# Mutating a nanobody against a bacterial histidine kinase

The target is a histidine kinase from Pseudomonadota, possibly a single domain of it.

Target sequence: MSTRMTFLRIVLSLLLGASPLSGALFSAPFVGGAAQAQAPKLGNLASFRTIVADSKALLDKNDLPGAKARLKDLETAWDEAEAGLKPRAAADWHTLDKAIDRALTAVRATSPDLGACRSAVDDVVITIDRVAGKP

Starting nanobody, numbered sequentially along the chain: QVQLQESGGGLVQAGGSLRLSCAASGSTSGINRMGWYRQAPGKEREQVAGIKRAGRTNYADSVKGRFTISRDNDTVYLQMNSLKPEDTAVYYCAADDIYSRFYGDDYDYWGQGTQVTVSS

All structures and outcomes here are computed, with each verdict resting on a model's score for the predicted interface and none on an experiment.

## K52N

Lys52, in the binder's CDR2, forms a salt bridge with target Asp97. With asparagine in its place, the mutant is inferior by the score to the starting design, which remains the incumbent. The model cannot place the mutant reliably, so the reason must be inferred: a shorter, neutral side chain probably cannot replace the charge pairing.

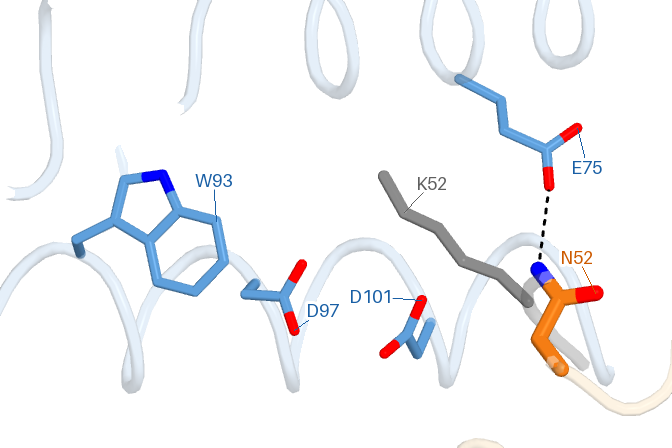
K52N near target Glu75, Trp93, Asp97 and Asp101, with the old side chain in gray, the new one in orange and target residues in blue. These views use one predicted model apiece and draw its polar contacts as dashes; the text counts only contacts that most of the models share.

## N32Y

Asn32 in CDR1, which only grazes target Lys98 and Asp101, becomes tyrosine. The mutant comes out ahead in the prediction and is the new incumbent. In a shifted pose, Tyr32 hydrogen-bonds to target Asp97 and lies against Lys98 and Asp101. Its large ring probably covers a patch of helix that asparagine hardly reaches.

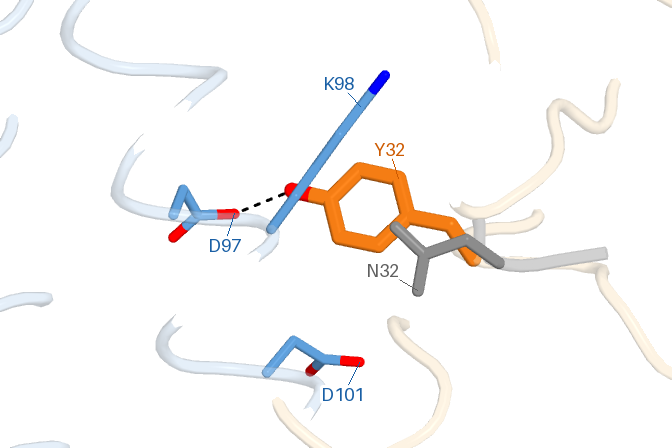
N32Y beside target Asp97, Lys98 and Asp101.

## R33E and Y103R

Arg33 in CDR1 becomes glutamate, and Tyr103 in CDR3 becomes arginine. In the incumbent they lightly touch target His94 and Ala91, respectively. By the model, the double mutant is more likely to bind, and both mutations are carried forward.

The pose moves again, leaving Glu33 without a stable partner and Arg103 just brushing target His94. These contacts do not explain the gain, and neither mutation can be credited alone.

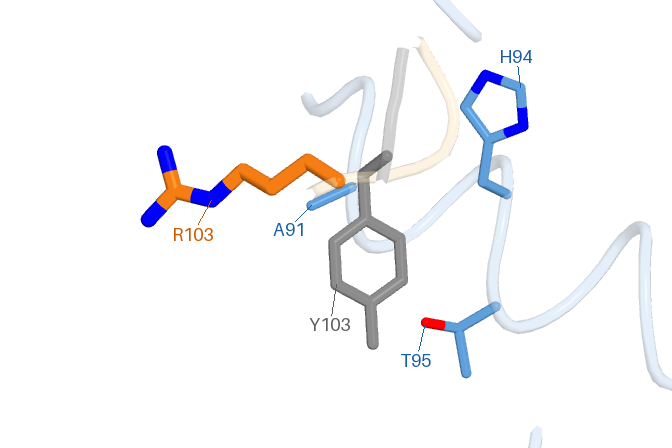
Y103R with target Ala91, His94 and Thr95.

## I98Y

Tyrosine replaces Ile98, a CDR3 residue resting against target Arg102. This mutant is superior by the score and takes over as incumbent. Tyr98 spreads across target Lys98, Asp101 and Arg102 and hydrogen-bonds to Asp101, while the backbone of binder Arg53 loses its bond to that aspartate. A broad ring plausibly suits the long hydrocarbon stems of lysine and arginine better than compact isoleucine does.

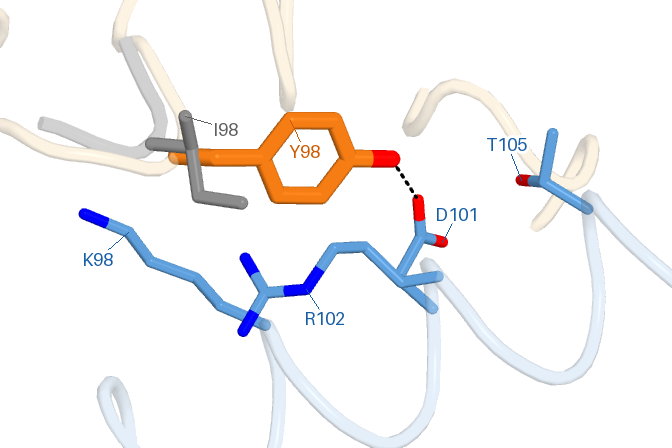
I98Y among target Lys98, Asp101, Arg102 and Thr105.

## R53D and D105Q

Arg53 in CDR2, which leans on target Thr105, becomes aspartate, while Asp105 in CDR3, which has no lasting target contact, becomes glutamine. The pair falls far behind in the prediction and is discarded.

Asp53 makes a backbone hydrogen bond to target Asp101 but also brings a negative charge close to it, and binder Tyr98 stops packing against that residue. Gln105 only skims target Lys86. Repulsion between the aspartates is the likeliest cause, although the mutations are not tested separately.

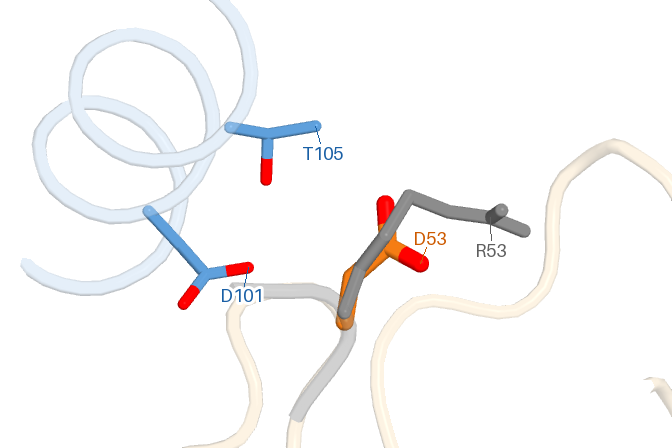
R53D near target Asp101 and Thr105.

## Y32F and Y98I

Binder Tyr32 becomes phenylalanine and Tyr98 reverts to isoleucine. Both tyrosines lie against target Lys98 and Asp101; the first also contacts and hydrogen-bonds to Asp97, while the second touches Arg102 and hydrogen-bonds to Asp101. The model rates this mutant far less likely to bind, so the incumbent stands.

Phe32 still meets target Lys98 and Asp101, Ile98 meets only Arg102, and both hydroxyl bonds are gone. In CDR2, Arg53 regains its backbone bond to target Asp101, but Ala54 loses one to Thr105, and Arg56 no longer bonds to the backbone of target Asp97. The cost may reflect losses accumulating across all three loops.

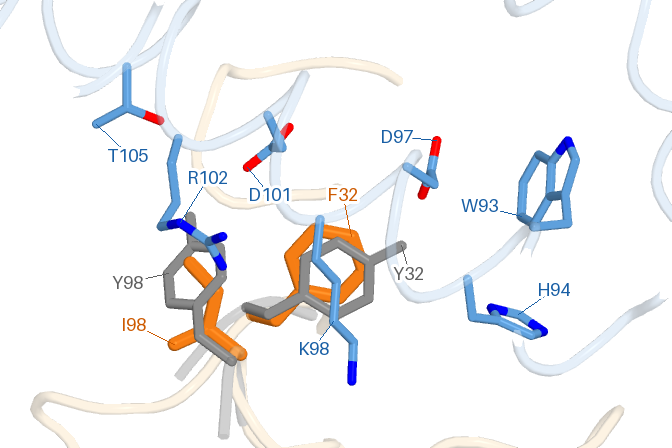
Y32F and Y98I with target residues including Asp97, Lys98, Asp101 and Arg102.

## Y32L

Leucine takes the place of binder Tyr32, which sits against target Asp97, Lys98 and Asp101 and hydrogen-bonds to the first. By the score the mutant is far inferior, and tyrosine stays. No dependable pose emerges from which to read new contacts. Hydrophobicity alone seems insufficient here, perhaps because branched leucine lacks the reach and flat face of a ring.

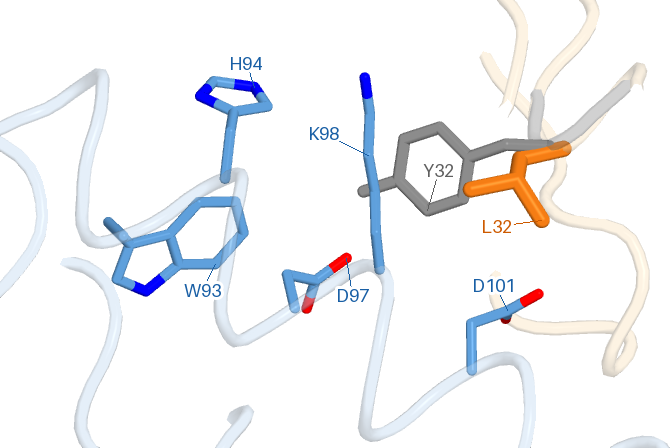
Y32L laid onto the incumbent's pose, near target Trp93, His94, Asp97, Lys98 and Asp101.

## D105I

Binder Asp105, with no consistent partner on the target, is changed to isoleucine. The mutant draws about level in the prediction and is not adopted. Ile105 finds no partner either, although binder Ser100 gains a hydrogen bond to target Lys98. The position appears peripheral, which fits the suspicion that R53D drives the loss seen when it is paired with D105Q.

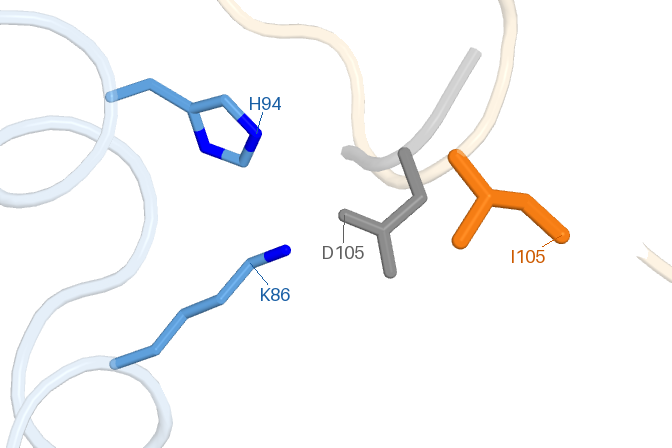
D105I with target Lys86 and His94.

## Y98D

Aspartate replaces binder Tyr98, whose ring spans target Lys98, Asp101 and Arg102. Binding is less likely by the model, and the incumbent is retained. Asp98 forms a salt bridge with target Arg102, and the backbone bond from binder Arg53 to target Asp101 returns. Charge complementarity apparently fails to repay the lost ring packing, as is common for salt bridges exposed to water.

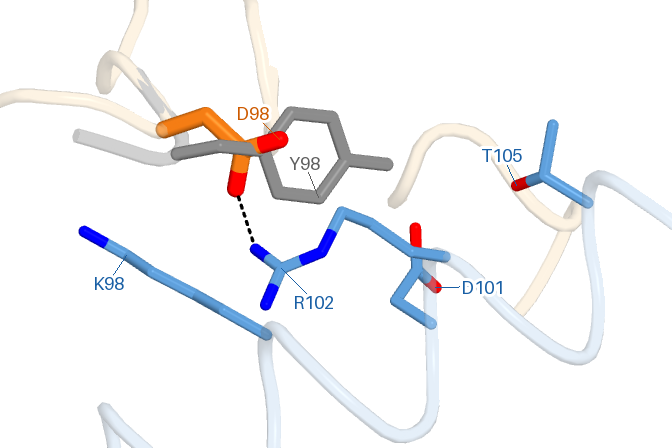
Y98D facing target Lys98, Asp101, Arg102 and Thr105.

## Y32N

Binder Tyr32, in contact with target Asp97, Lys98 and Asp101, returns to the original asparagine. The reversion comes out far behind in the prediction and is dropped. The pose shifts, and Asn32 scarcely reaches target Lys98 and Asp101, while binder Tyr99 settles against Arg102. The mutations acquired since N32Y do not seem to have made the ring dispensable.

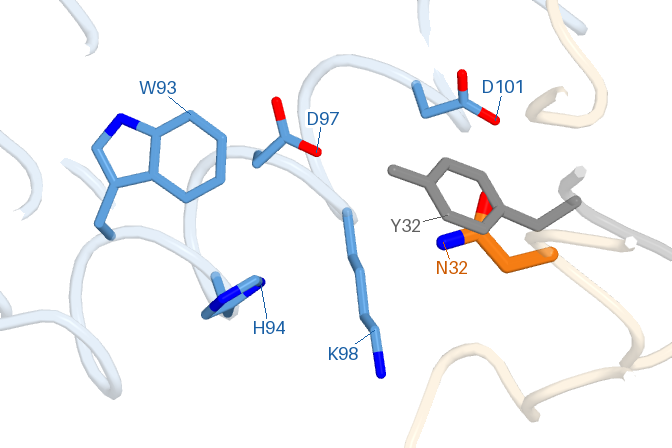
Y32N alongside target Trp93, His94, Asp97, Lys98 and Asp101.

## Y32F and F102W

Binder Tyr32, hydrogen-bonded to target Asp97, becomes phenylalanine, while Phe102 in CDR3, which covers target Ala90, Ala91 and His94, becomes tryptophan. The score is essentially unchanged, and the incumbent stays.

In an altered pose, Phe32 keeps its packing against target Lys98 and Asp101 but loses Asp97. Trp102 retains the old contacts and adds a hydrogen bond to target His94. Either the hydroxyl at binder position 32 matters little or tryptophan compensates for its loss; this pair cannot tell the two apart.

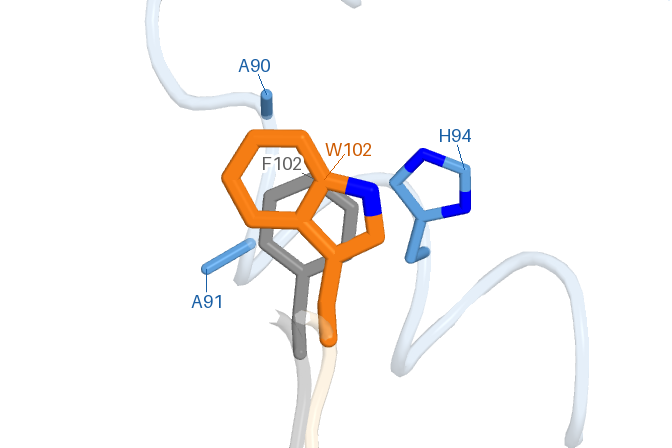
F102W against target Ala90, Ala91 and His94.

## Y98F

Phenylalanine at binder position 98 removes the hydroxyl through which tyrosine bonds to target Asp101. By the model, the mutant is about as likely to bind as the incumbent, which is kept. Phe98 still rests on target Lys98 and Arg102, and binder Arg53 recovers its backbone bond to Asp101. That bond is also present with isoleucine and aspartate, which fare worse, so the ring is probably what counts.

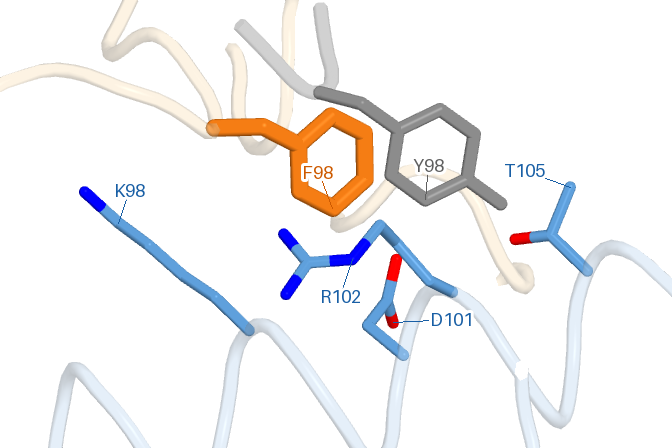
Y98F with target Lys98, Asp101, Arg102 and Thr105.

## F102S

Binder Phe102, lying over target Ala90, Ala91 and His94, is cut down to serine. The prediction puts the mutant neither ahead nor behind, and phenylalanine is retained. As the pose adjusts, Ser102 makes only glancing contact with target Lys98, to which binder Ser100 gains a hydrogen bond. This ring may contribute less than its contacts suggest, or the rearrangement may offset its removal.

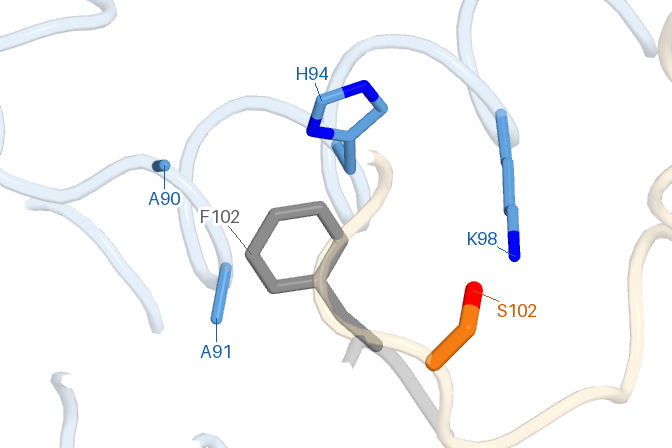
F102S near target Ala90, Ala91, His94 and Lys98.

## S100N

Ser100 in CDR3, which hydrogen-bonds through its backbone to target Lys98, becomes asparagine. The two designs are comparable by the score, leaving the incumbent in place. Asn100 keeps the same bond despite a shift in pose, presumably because a main-chain interaction depends little on the side chain.

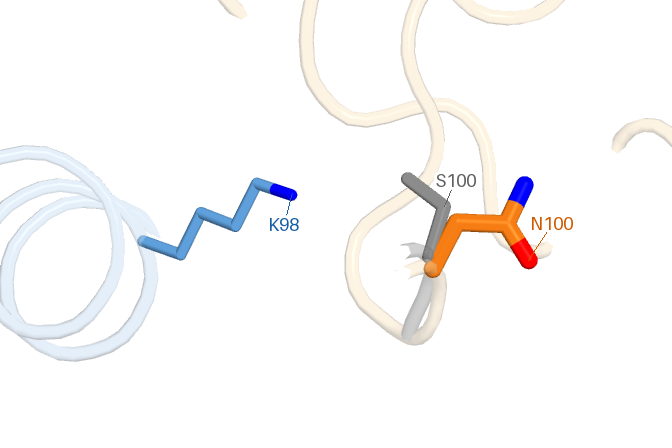
S100N beside target Lys98.

## D96G

Glycine replaces Asp96, a CDR3 residue that forms a salt bridge with target Lys98. The result is a near tie in the prediction, and the mutation is not carried forward. Gly96 has no persistent target contact. The bridge may add little net stability, though the contacts alone do not show why.

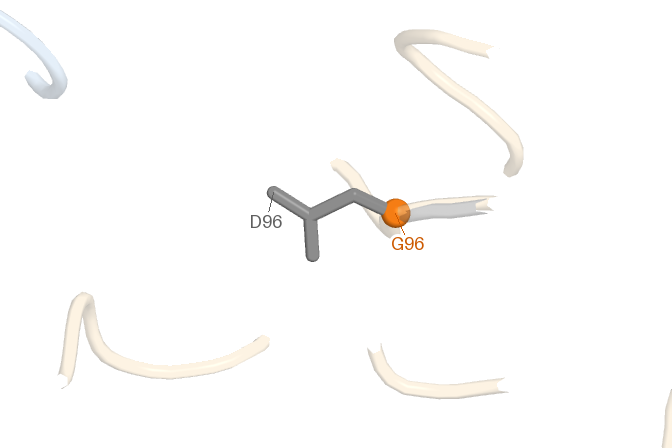
D96G with the old binder laid onto the new pose and no target residue close enough to be drawn.

## The final design and what the target favors

The best design overall carries N32Y, R33E, I98Y and Y103R. It is far superior to the starting nanobody by the score, and its interface is predicted with confidence.

Final sequence: QVQLQESGGGLVQAGGSLRLSCAASGSTSGIYEMGWYRQAPGKEREQVAGIKRAGRTNYADSVKGRFTISRDNDTVYLQMNSLKPEDTAVYYCAADDYYSRFRGDDYDYWGQGTQVTVSS

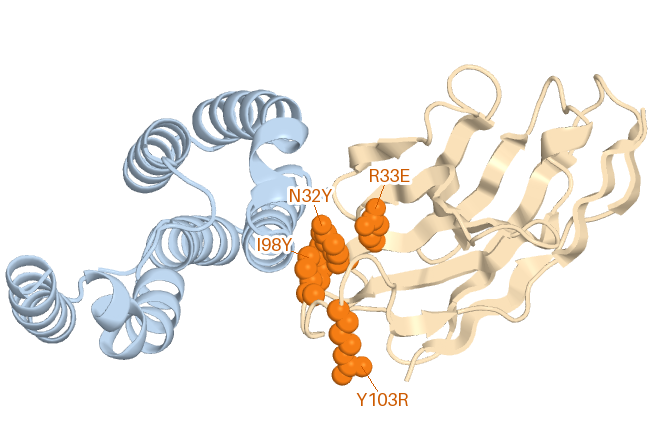
The whole final complex, with the target in pale blue, the binder in pale orange and side chains that differ from the start as orange spheres.

The predictions favor aromatic rings at binder positions 32 and 98, laid over the helical surface formed by target Asp97, Lys98, Asp101 and Arg102. Tyrosine serves at both. Phenylalanine does about as well at 98, whereas at 32 it is seen to hold level only alongside F102W.

They also favor positive charge in CDR2, facing the target's acidic residues. Binder Lys52 pairs with target Asp97, and binder Arg56 bridges to target Asp79, Asp97 and Asp101. The backbone of binder Ala54 adds hydrogen bonds to target Asp101, Thr105 and Arg108. Positions 54 and 56 are never mutated, so their importance rests on modelled contacts alone. Binder Glu33 and Arg103 are favored as a pair for unclear reasons, while positions 96, 100, 102 and 105 each tolerate a single substitution without benefit.

The changes to avoid in the binder, by the model, are asparagine or leucine at 32, isoleucine or aspartate at 98, asparagine in place of Lys52, and probably an acidic residue at 53, next to target Asp101.